The target is a beta-lactamase hydrolase-like protein phosphatase-like domain-containing protein from Gallaecimonas.

Target sequence: MSLPVSACHQFSDTLYCAGQPSAAELAACRDQGVKTVINLTLSKEQPFDEAAEAKALGLGYHHLPIAGPLDMNPANCQALKALLAEAQGPVLLHCGTANRAGGMLAALAYHCDGQPLDQALALGRKGGLTQLEGAVRQCLCGGE

Starting antibody Fv, numbered sequentially along each chain: VH: QVQLQESGPGLVKPSETLSLTCTVSGFSVSRGVWHWVRQAPGKGLEWLGVIIGVDLTEYNTPFTSRLTISVDTSKNQFSLKLSSVTAADTAVYYCARERHWVLDHWGQGTLVTVSS VL: EIVLTQSPDFQSVTPKEKVTITCRASQSVGNWLHWYQQKPDQSPKLLIKHATTLDSGIPSRFSGSGSGTDFTLTINSLEAEDAATYYCQQIYNYPVTFGQGTKLEIK

Modelled complex:
Amino acid sequence: MSLPVSACHQFSDTLYCAGQPSAAELAACRDQGVKTVINLTLSKEQPFDEAAEAKALGLGYHHLPIAGPLDMNPANCQALKALLAEAQGPVLLHCGTANRAGGMLAALAYHCDGQPLDQALALGRKGGLTQLEGAVRQCLCGGE
Amino acid sequence: QVQLQESGPGLVKPSETLSLTCTVSGFSVSRGVWHWVRQAPGKGLEWLGVIIGVDLTEYNTPFTSRLTISVDTSKNQFSLKLSSVTAADTAVYYCARERHWVLDHWGQGTLVTVSS
Amino acid sequence: EIVLTQSPDFQSVTPKEKVTITCRASQSVGNWLHWYQQKPDQSPKLLIKHATTLDSGIPSRFSGSGSGTDFTLTINSLEAEDAATYYCQQIYNYPVTFGQGTKLEIK
């Protein structure tokens, strides 16, 4: 089942990755059962006050800004892992195009879960990693 | 296996641009995570910035307006340009490779003096 | 920015002594804290990675401990060649930061 947001990828039964939702799309996600939103965009990218909209809709909301692959570091992986562990699901994890969402899932799998690099990147692709994959690979392994 | 070597002018005049090159051997520059670090005489280590691949960069905040890090894949090199230098930019400059979030290989360093 | 504060700044030491150097981070860095040795007129050399793991070829008299905010580098039986400046460093989050350094000299 896909959510009504651009570049939507169902990563698991309880986790969806996507691009930037509109306010109307956020409401539609709530109506389809989403309980928590994790927003990876930078504050300057946001087209509306997403925190306020999510609160008004009764959604859990967390903002973890990730500019790109250089921000897919140990601190942000640990932060995302903690957010996912505590979240009421289903979760919408989104950025602009899902690329950062997929990249963060790859980084989390590699750094936090000890997955081999190719398996971590496969999980990233499942979450929407496309154009950023090459840079994410280099950032994670240092170019093995 | 991987070897890093800094090169460039040892003397730069104030207000000009400091330009250094790191030659990488034993590893493809386009596949790595590459750092510049400097050390003023008698002082500690100061991180300048990083480049991944050919164009993904992060610069330390004091340098964001003056620093450019770039890659030349045909020569297997990456480079540093620091504009509008002053005597405060006199330092030994090191290039380094990051692997698994640690700087595991360093160049020998090159002293750059900013003086009239 | 994660500030790393080392102690002491300087220590005059006798061969065979046990030497302890500390590094305190302004926020938790988990185990993503590394130690470098820099001898006079040389580049830094990786000594310990991820708080506790000796890099290949590093003598066993060196050890690292700690996690979170408090880290220690120990030299269990100092040798004359260990006279150097020691830096802790993190790439837990950008910007990359180093401690201010600890200089060891032989008495």

All structures and binding effects described here are computed predictions that await experimental testing.

## Variant 1

Introduced into the binder, heavy-chain S30Q lowers the predicted affinity. Ser30 in CDR-H1 makes a backbone hydrogen bond to target Gln138. The longer glutamine may fit this loop poorly, but the variant cannot be placed reliably, so the cause is uncertain.

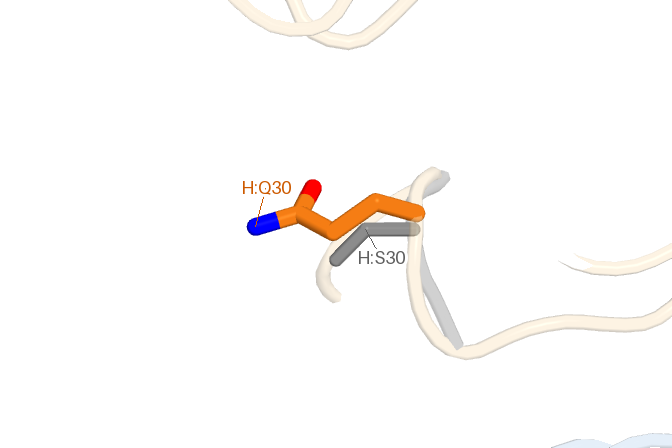
Heavy-chain S30Q, with the old side chain gray and the new one orange; target residues, blue in other close-ups, are too distant to be drawn. The close-ups each come from a single predicted structure, whose polar contacts are dashed; only those that persist from model to model count as bonds in the text.

## Variant 2

The computed binding outlook for heavy-chain H100Y + light-chain Y92T is strongly negative. In the parent sequence, His100 rests against target Tyr110, while Tyr92 covers target Pro74 and Ala75 and bonds backbone to backbone with Ala75. No dependable bound structure emerges, and the loss cannot be assigned to either change alone.

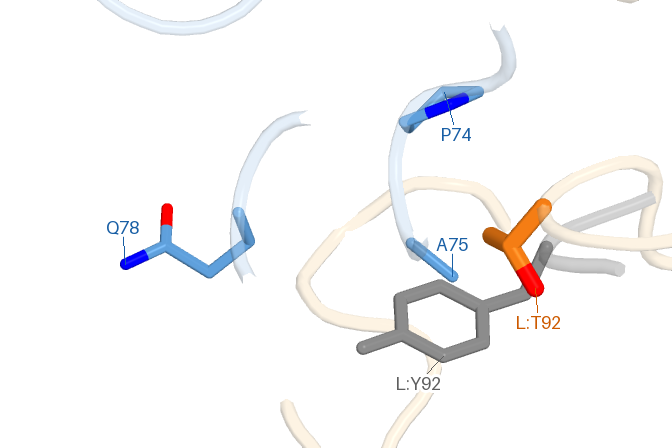
Light-chain Y92T with target Pro74, Ala75 and Gln78.

## Variant 3

With light-chain I91M + N93D included, the binder is expected to outbind the parent sequence. Met91, like isoleucine, only grazes target Pro74, and Asp93 keeps asparagine's hydrogen bond to target Asn73 and contact with Ala75. The gains lie elsewhere: heavy-chain His100 meets target Cys141, light-chain Trp32 meets target His111, and light-chain Tyr94 bonds to the backbone of target Leu70. The pair may therefore help the surrounding loops settle. Both changes are carried forward.

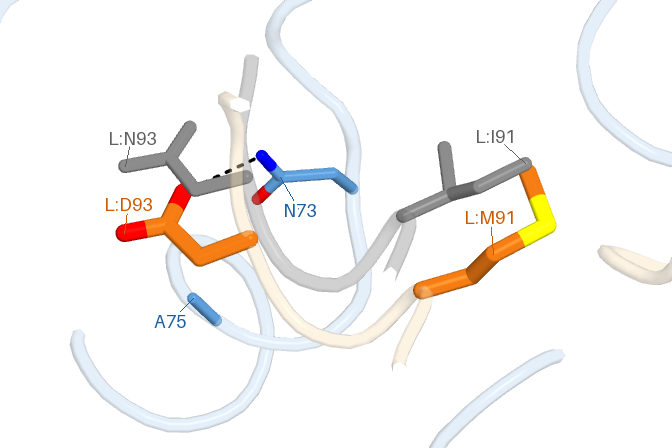
Light-chain I91M + N93D with target Asn73 and Ala75.

## Variant 4

Heavy-chain E58K improves the modelled affinity. Glu58 in CDR-H2 holds a negative charge close to target Asp71, whereas lysine forms a salt bridge with it. Turning repulsion into attraction probably explains the gain, and light-chain Tyr94 also picks up contact with target Asn73. Lys58 is retained.

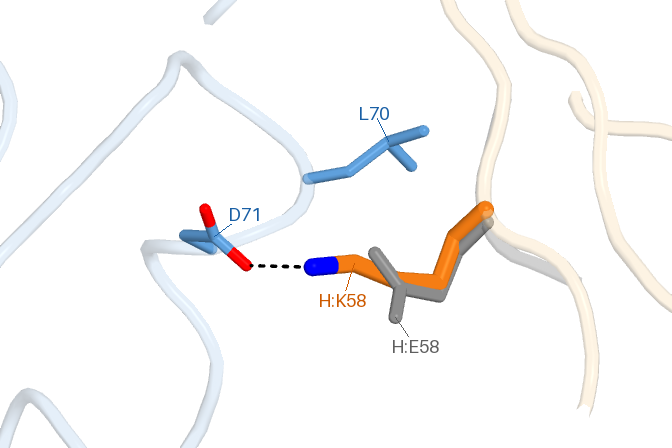
Heavy-chain E58K with target Leu70 and Asp71.

## Variant 5

For heavy-chain G32I, the predicted effect on binding is negative. Gly32 in CDR-H1 makes a backbone hydrogen bond to target Gln138, which isoleucine trades for contact with target Gly142. Heavy-chain Val33 and His100 gain contact with target Cys139 and Tyr110, respectively, while heavy-chain Trp101 loses Cys139. The added packing apparently does not repay these losses, and glycine stays.

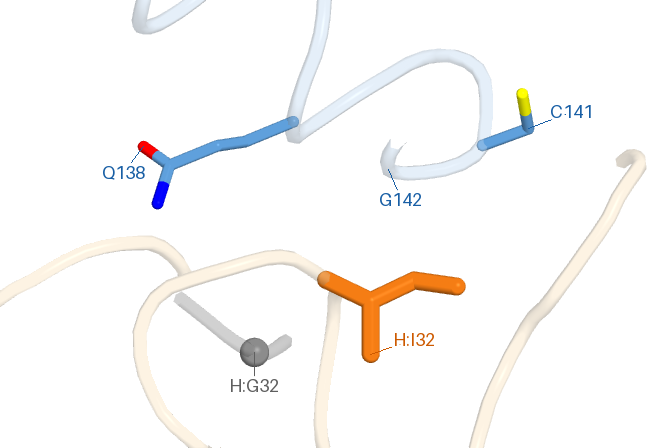
Heavy-chain G32I with target Gln138, Cys141 and Gly142.

## Variant 6

A binder carrying heavy-chain H100W is expected to track the parent sequence closely. His100 in CDR-H3 hydrogen-bonds to target Tyr110 and lies against Cys141. Tryptophan contacts both, replacing the Tyr110 bond with one between its backbone and that of Cys141, while heavy-chain Trp101 gains a bond to the backbone of target Leu140. The exchange seems to balance out and is not adopted.

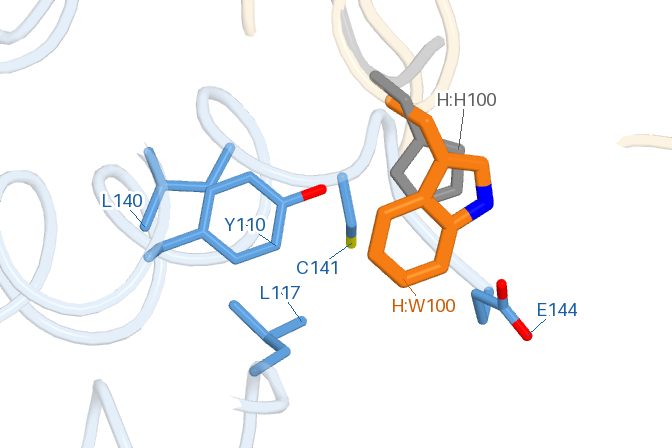
Heavy-chain H100W with target Tyr110, Leu140, Cys141 and Glu144.

## Variant 7

Introducing heavy-chain W101Q raises the predicted affinity. Trp101 in CDR-H3 spans target Asn73, Pro74, His111 and Cys139 and hydrogen-bonds to His111. Glutamine covers less surface but keeps the His111 interactions and bonds to the target backbone at Cys139 and Leu140. Its amide plausibly suits these polar backbone groups better than a bulky ring. The change is kept, although light-chain Tyr94 loses its bond to target Leu70 and its packing against Asn73.

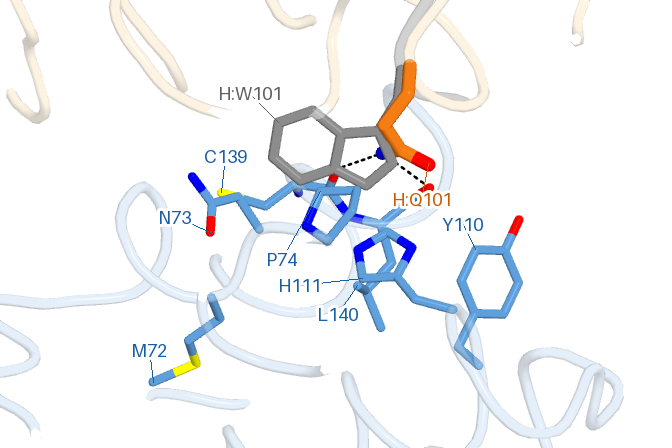
Heavy-chain W101Q with target Asn73, Pro74, His111, Cys139 and Leu140.

## Variant 8

The computed binding outlook for heavy-chain I52A + light-chain Y94T is positive. Ala52 in CDR-H2 keeps isoleucine's contact with target Leu70 but gives up Cys139. Tyr94 in CDR-L3 only skims target Leu70 and Asn73, and threonine skims Asn73 alone. Heavy-chain Val33 now reaches target Gln138, and heavy-chain Leu56 reaches Leu70, suggesting that reduced bulk lets neighboring residues approach. Neither change is tested alone, and both join the parent sequence.

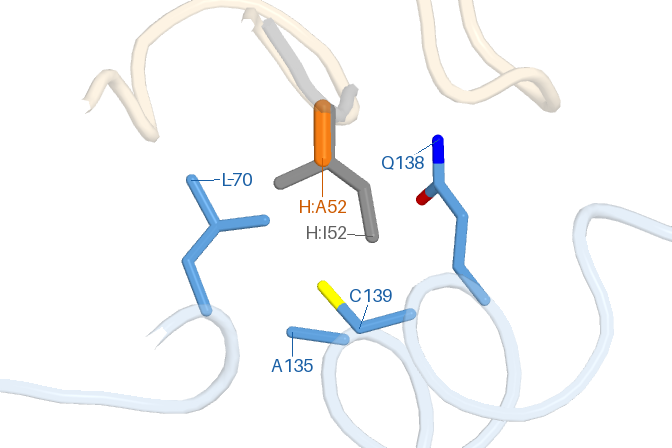
Heavy-chain I52A with target Leu70, Ala135, Gln138 and Cys139.

## Variant 9

With heavy-chain R31Q + L56F, the binder is predicted to perform much like the parent sequence. Arg31 lies at the fringe of target Gln138, Gly142 and Gly143, whereas glutamine hydrogen-bonds to Gln138. Phe56 preserves leucine's contacts with target Pro69 and Leu70 and extends to Ala135. The contacts do not explain the lack of benefit, and the pair is left out.

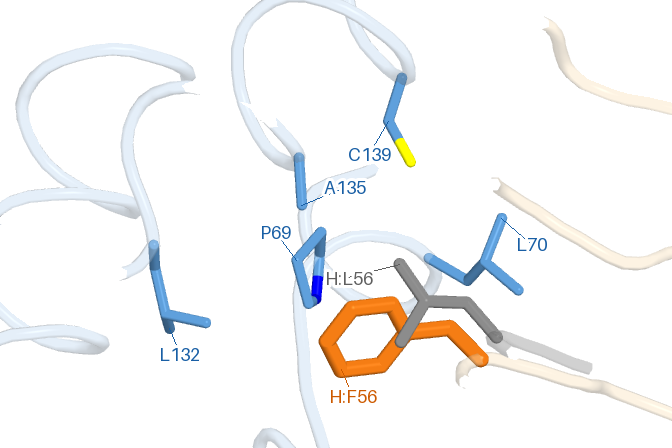
Heavy-chain L56F with target Pro69, Leu70 and Ala135.

## Variant 10

Light-chain Y92D compromises the modelled affinity. Aspartate keeps this CDR-L3 position's backbone bond and packing with target Ala75 but loses Pro74, and heavy-chain Gln101 loses its bond to target Leu140. A short, charged side chain is probably a poor substitute for an aromatic ring against proline. Tyr92 remains.

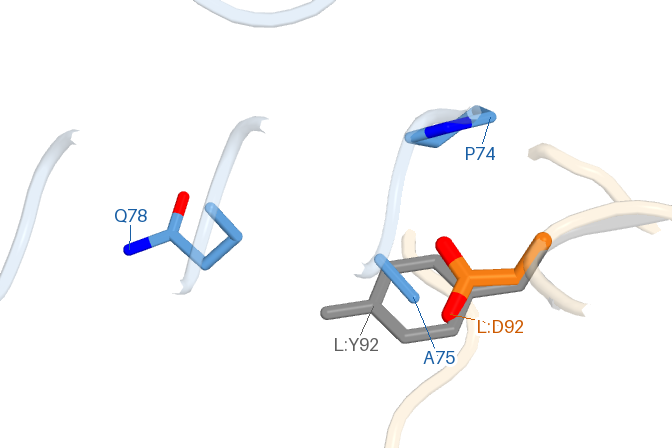
Light-chain Y92D with target Pro74, Ala75 and Gln78.

## Variant 11

For heavy-chain E98R + light-chain W32Y, the predicted binding outlook is neutral. Glu98 sits loosely by target Cys139 and Gly142, while arginine bonds to the Cys139 backbone. Tyr32 in CDR-L1 preserves tryptophan's packing against target Pro74 and His111 and adds a hydrogen bond to His111. Another aromatic thus appears tolerable here, but the new bonds bring no clear advantage and neither change is kept.

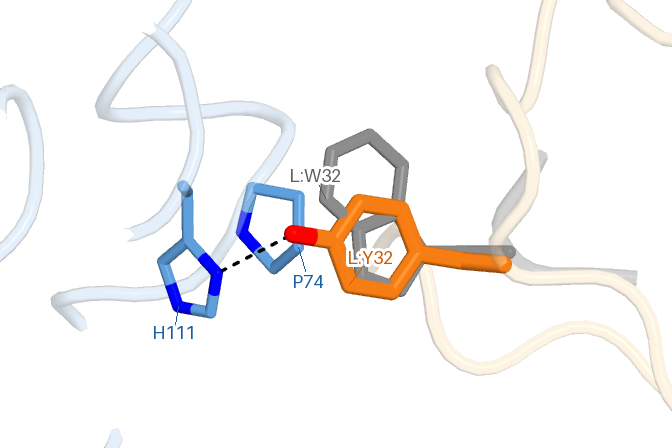
Light-chain W32Y with target Pro74 and His111.

## Variant 12

With heavy-chain V50H + light-chain W32Q included, the binder is expected to fall far short of the parent sequence. Val50 ordinarily contacts target Leu70, and Trp32 lies against target Pro74 and His111. Both changes put more polar groups at these packing sites, which may disrupt them. The variant yields no trustworthy binding geometry, and the two effects cannot be separated.

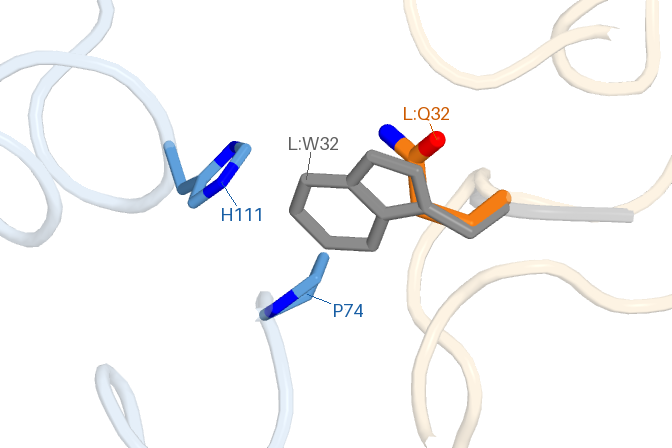
Light-chain W32Q, superimposed on the parent sequence's pose, with target Pro74 and His111.

## Variant 13

Heavy-chain T57V leaves the computed affinity essentially unchanged. Threonine and the similarly shaped valine both make only marginal contact with target Leu70, so the hydroxyl seems to matter little here. Thr57 stays.

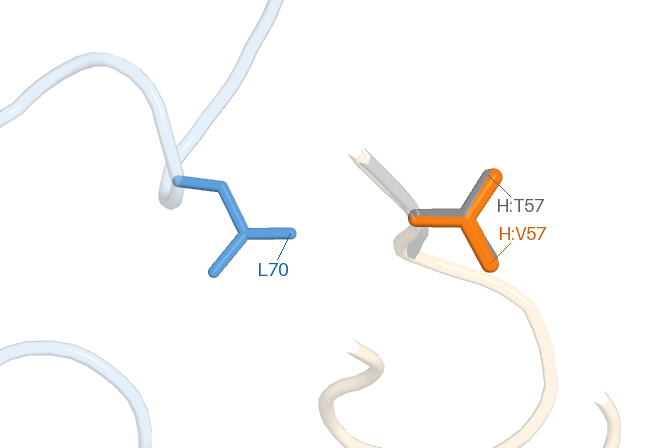
Heavy-chain T57V with target Leu70.

## Variant 14

The modelled binding outlook for heavy-chain R31P + L56I is neutral. Pro31 replaces arginine's glancing contacts with a backbone hydrogen bond to target Gln138, while Ile56 holds target Leu70 but loses Pro69. A gain may offset a loss, or both positions may simply be tolerant. The parent sequence is unchanged.

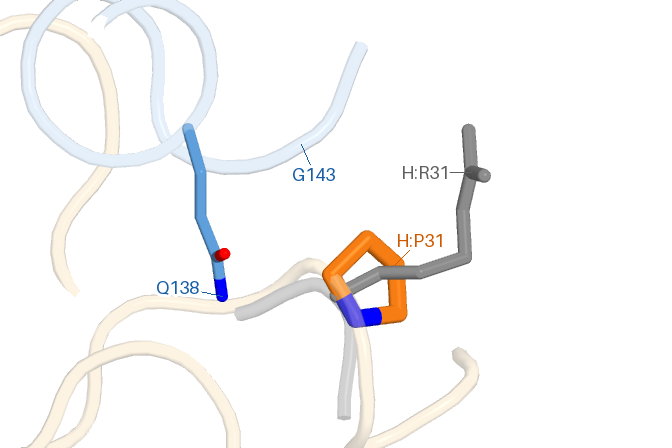
Heavy-chain R31P with target Gln138 and Gly143.

## Variant 15

With heavy-chain R99K, predicted binding stays close to that of the parent sequence. Arg99 in CDR-H3 bonds to the backbone of target Cys141 and rests against Gly142. Lysine instead lies along target Glu144 and forms a salt bridge with it. The two arrangements appear comparable, and arginine is retained.

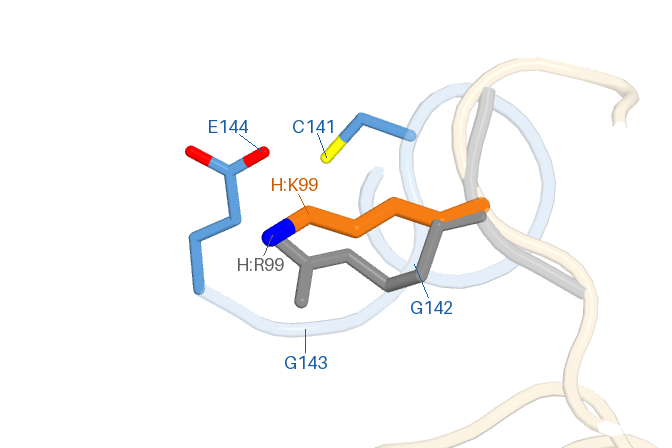
Heavy-chain R99K with target Cys141, Gly142, Gly143 and Glu144.

## Overall design and target preferences

The best design is variant 8, which is predicted to bind far better than the starting Fv. It carries heavy-chain I52A + E58K + W101Q and light-chain I91M + N93D + Y94T.

Final sequence: VH: QVQLQESGPGLVKPSETLSLTCTVSGFSVSRGVWHWVRQAPGKGLEWLGVIAGVDLTKYNTPFTSRLTISVDTSKNQFSLKLSSVTAADTAVYYCARERHQVLDHWGQGTLVTVSS VL: EIVLTQSPDFQSVTPKEKVTITCRASQSVGNWLHWYQQKPDQSPKLLIKHATTLDSGIPSRFSGSGSGTDFTLTINSLEAEDAATYYCQQMYDTPVTFGQGTKLEIK

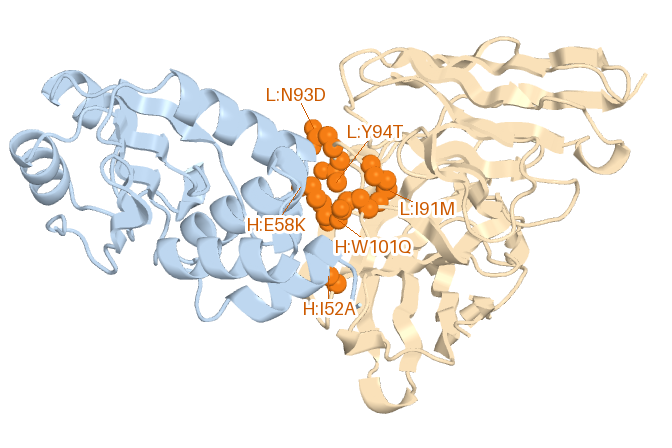
The final complex, with the target pale blue, the binder pale orange and side chains that differ from the start as orange spheres.

The clearest predicted preferences are a positive charge at heavy-chain 58, opposite target Asp71, and glutamine at heavy-chain 101, beside target His111 and the Cys139 and Leu140 backbone. Around target Pro69 and Leu70, the predictions favor a nonpolar surface of heavy-chain Val50, Ala52 and Leu56, though the evidence there comes from paired changes. Heavy-chain Ser30 and Gly32 hold target Gln138 through backbone bonds. Heavy-chain Arg99 and His100 engage the target from Cys141 to Glu144 and tolerate lysine and tryptophan, respectively.

The predictions also favor aromatic rings at light-chain 32 and 92 against target Pro74, with a hydrogen-bonding residue at light-chain 93 facing target Asn73. They disfavor bulkier residues at heavy-chain 30 and 32, acidic residues at heavy-chain 58 or light-chain 92, and combined polar replacements at heavy-chain 50 and light-chain 32. Extra hydrogen bonds at the rim do not by themselves ensure better predicted binding.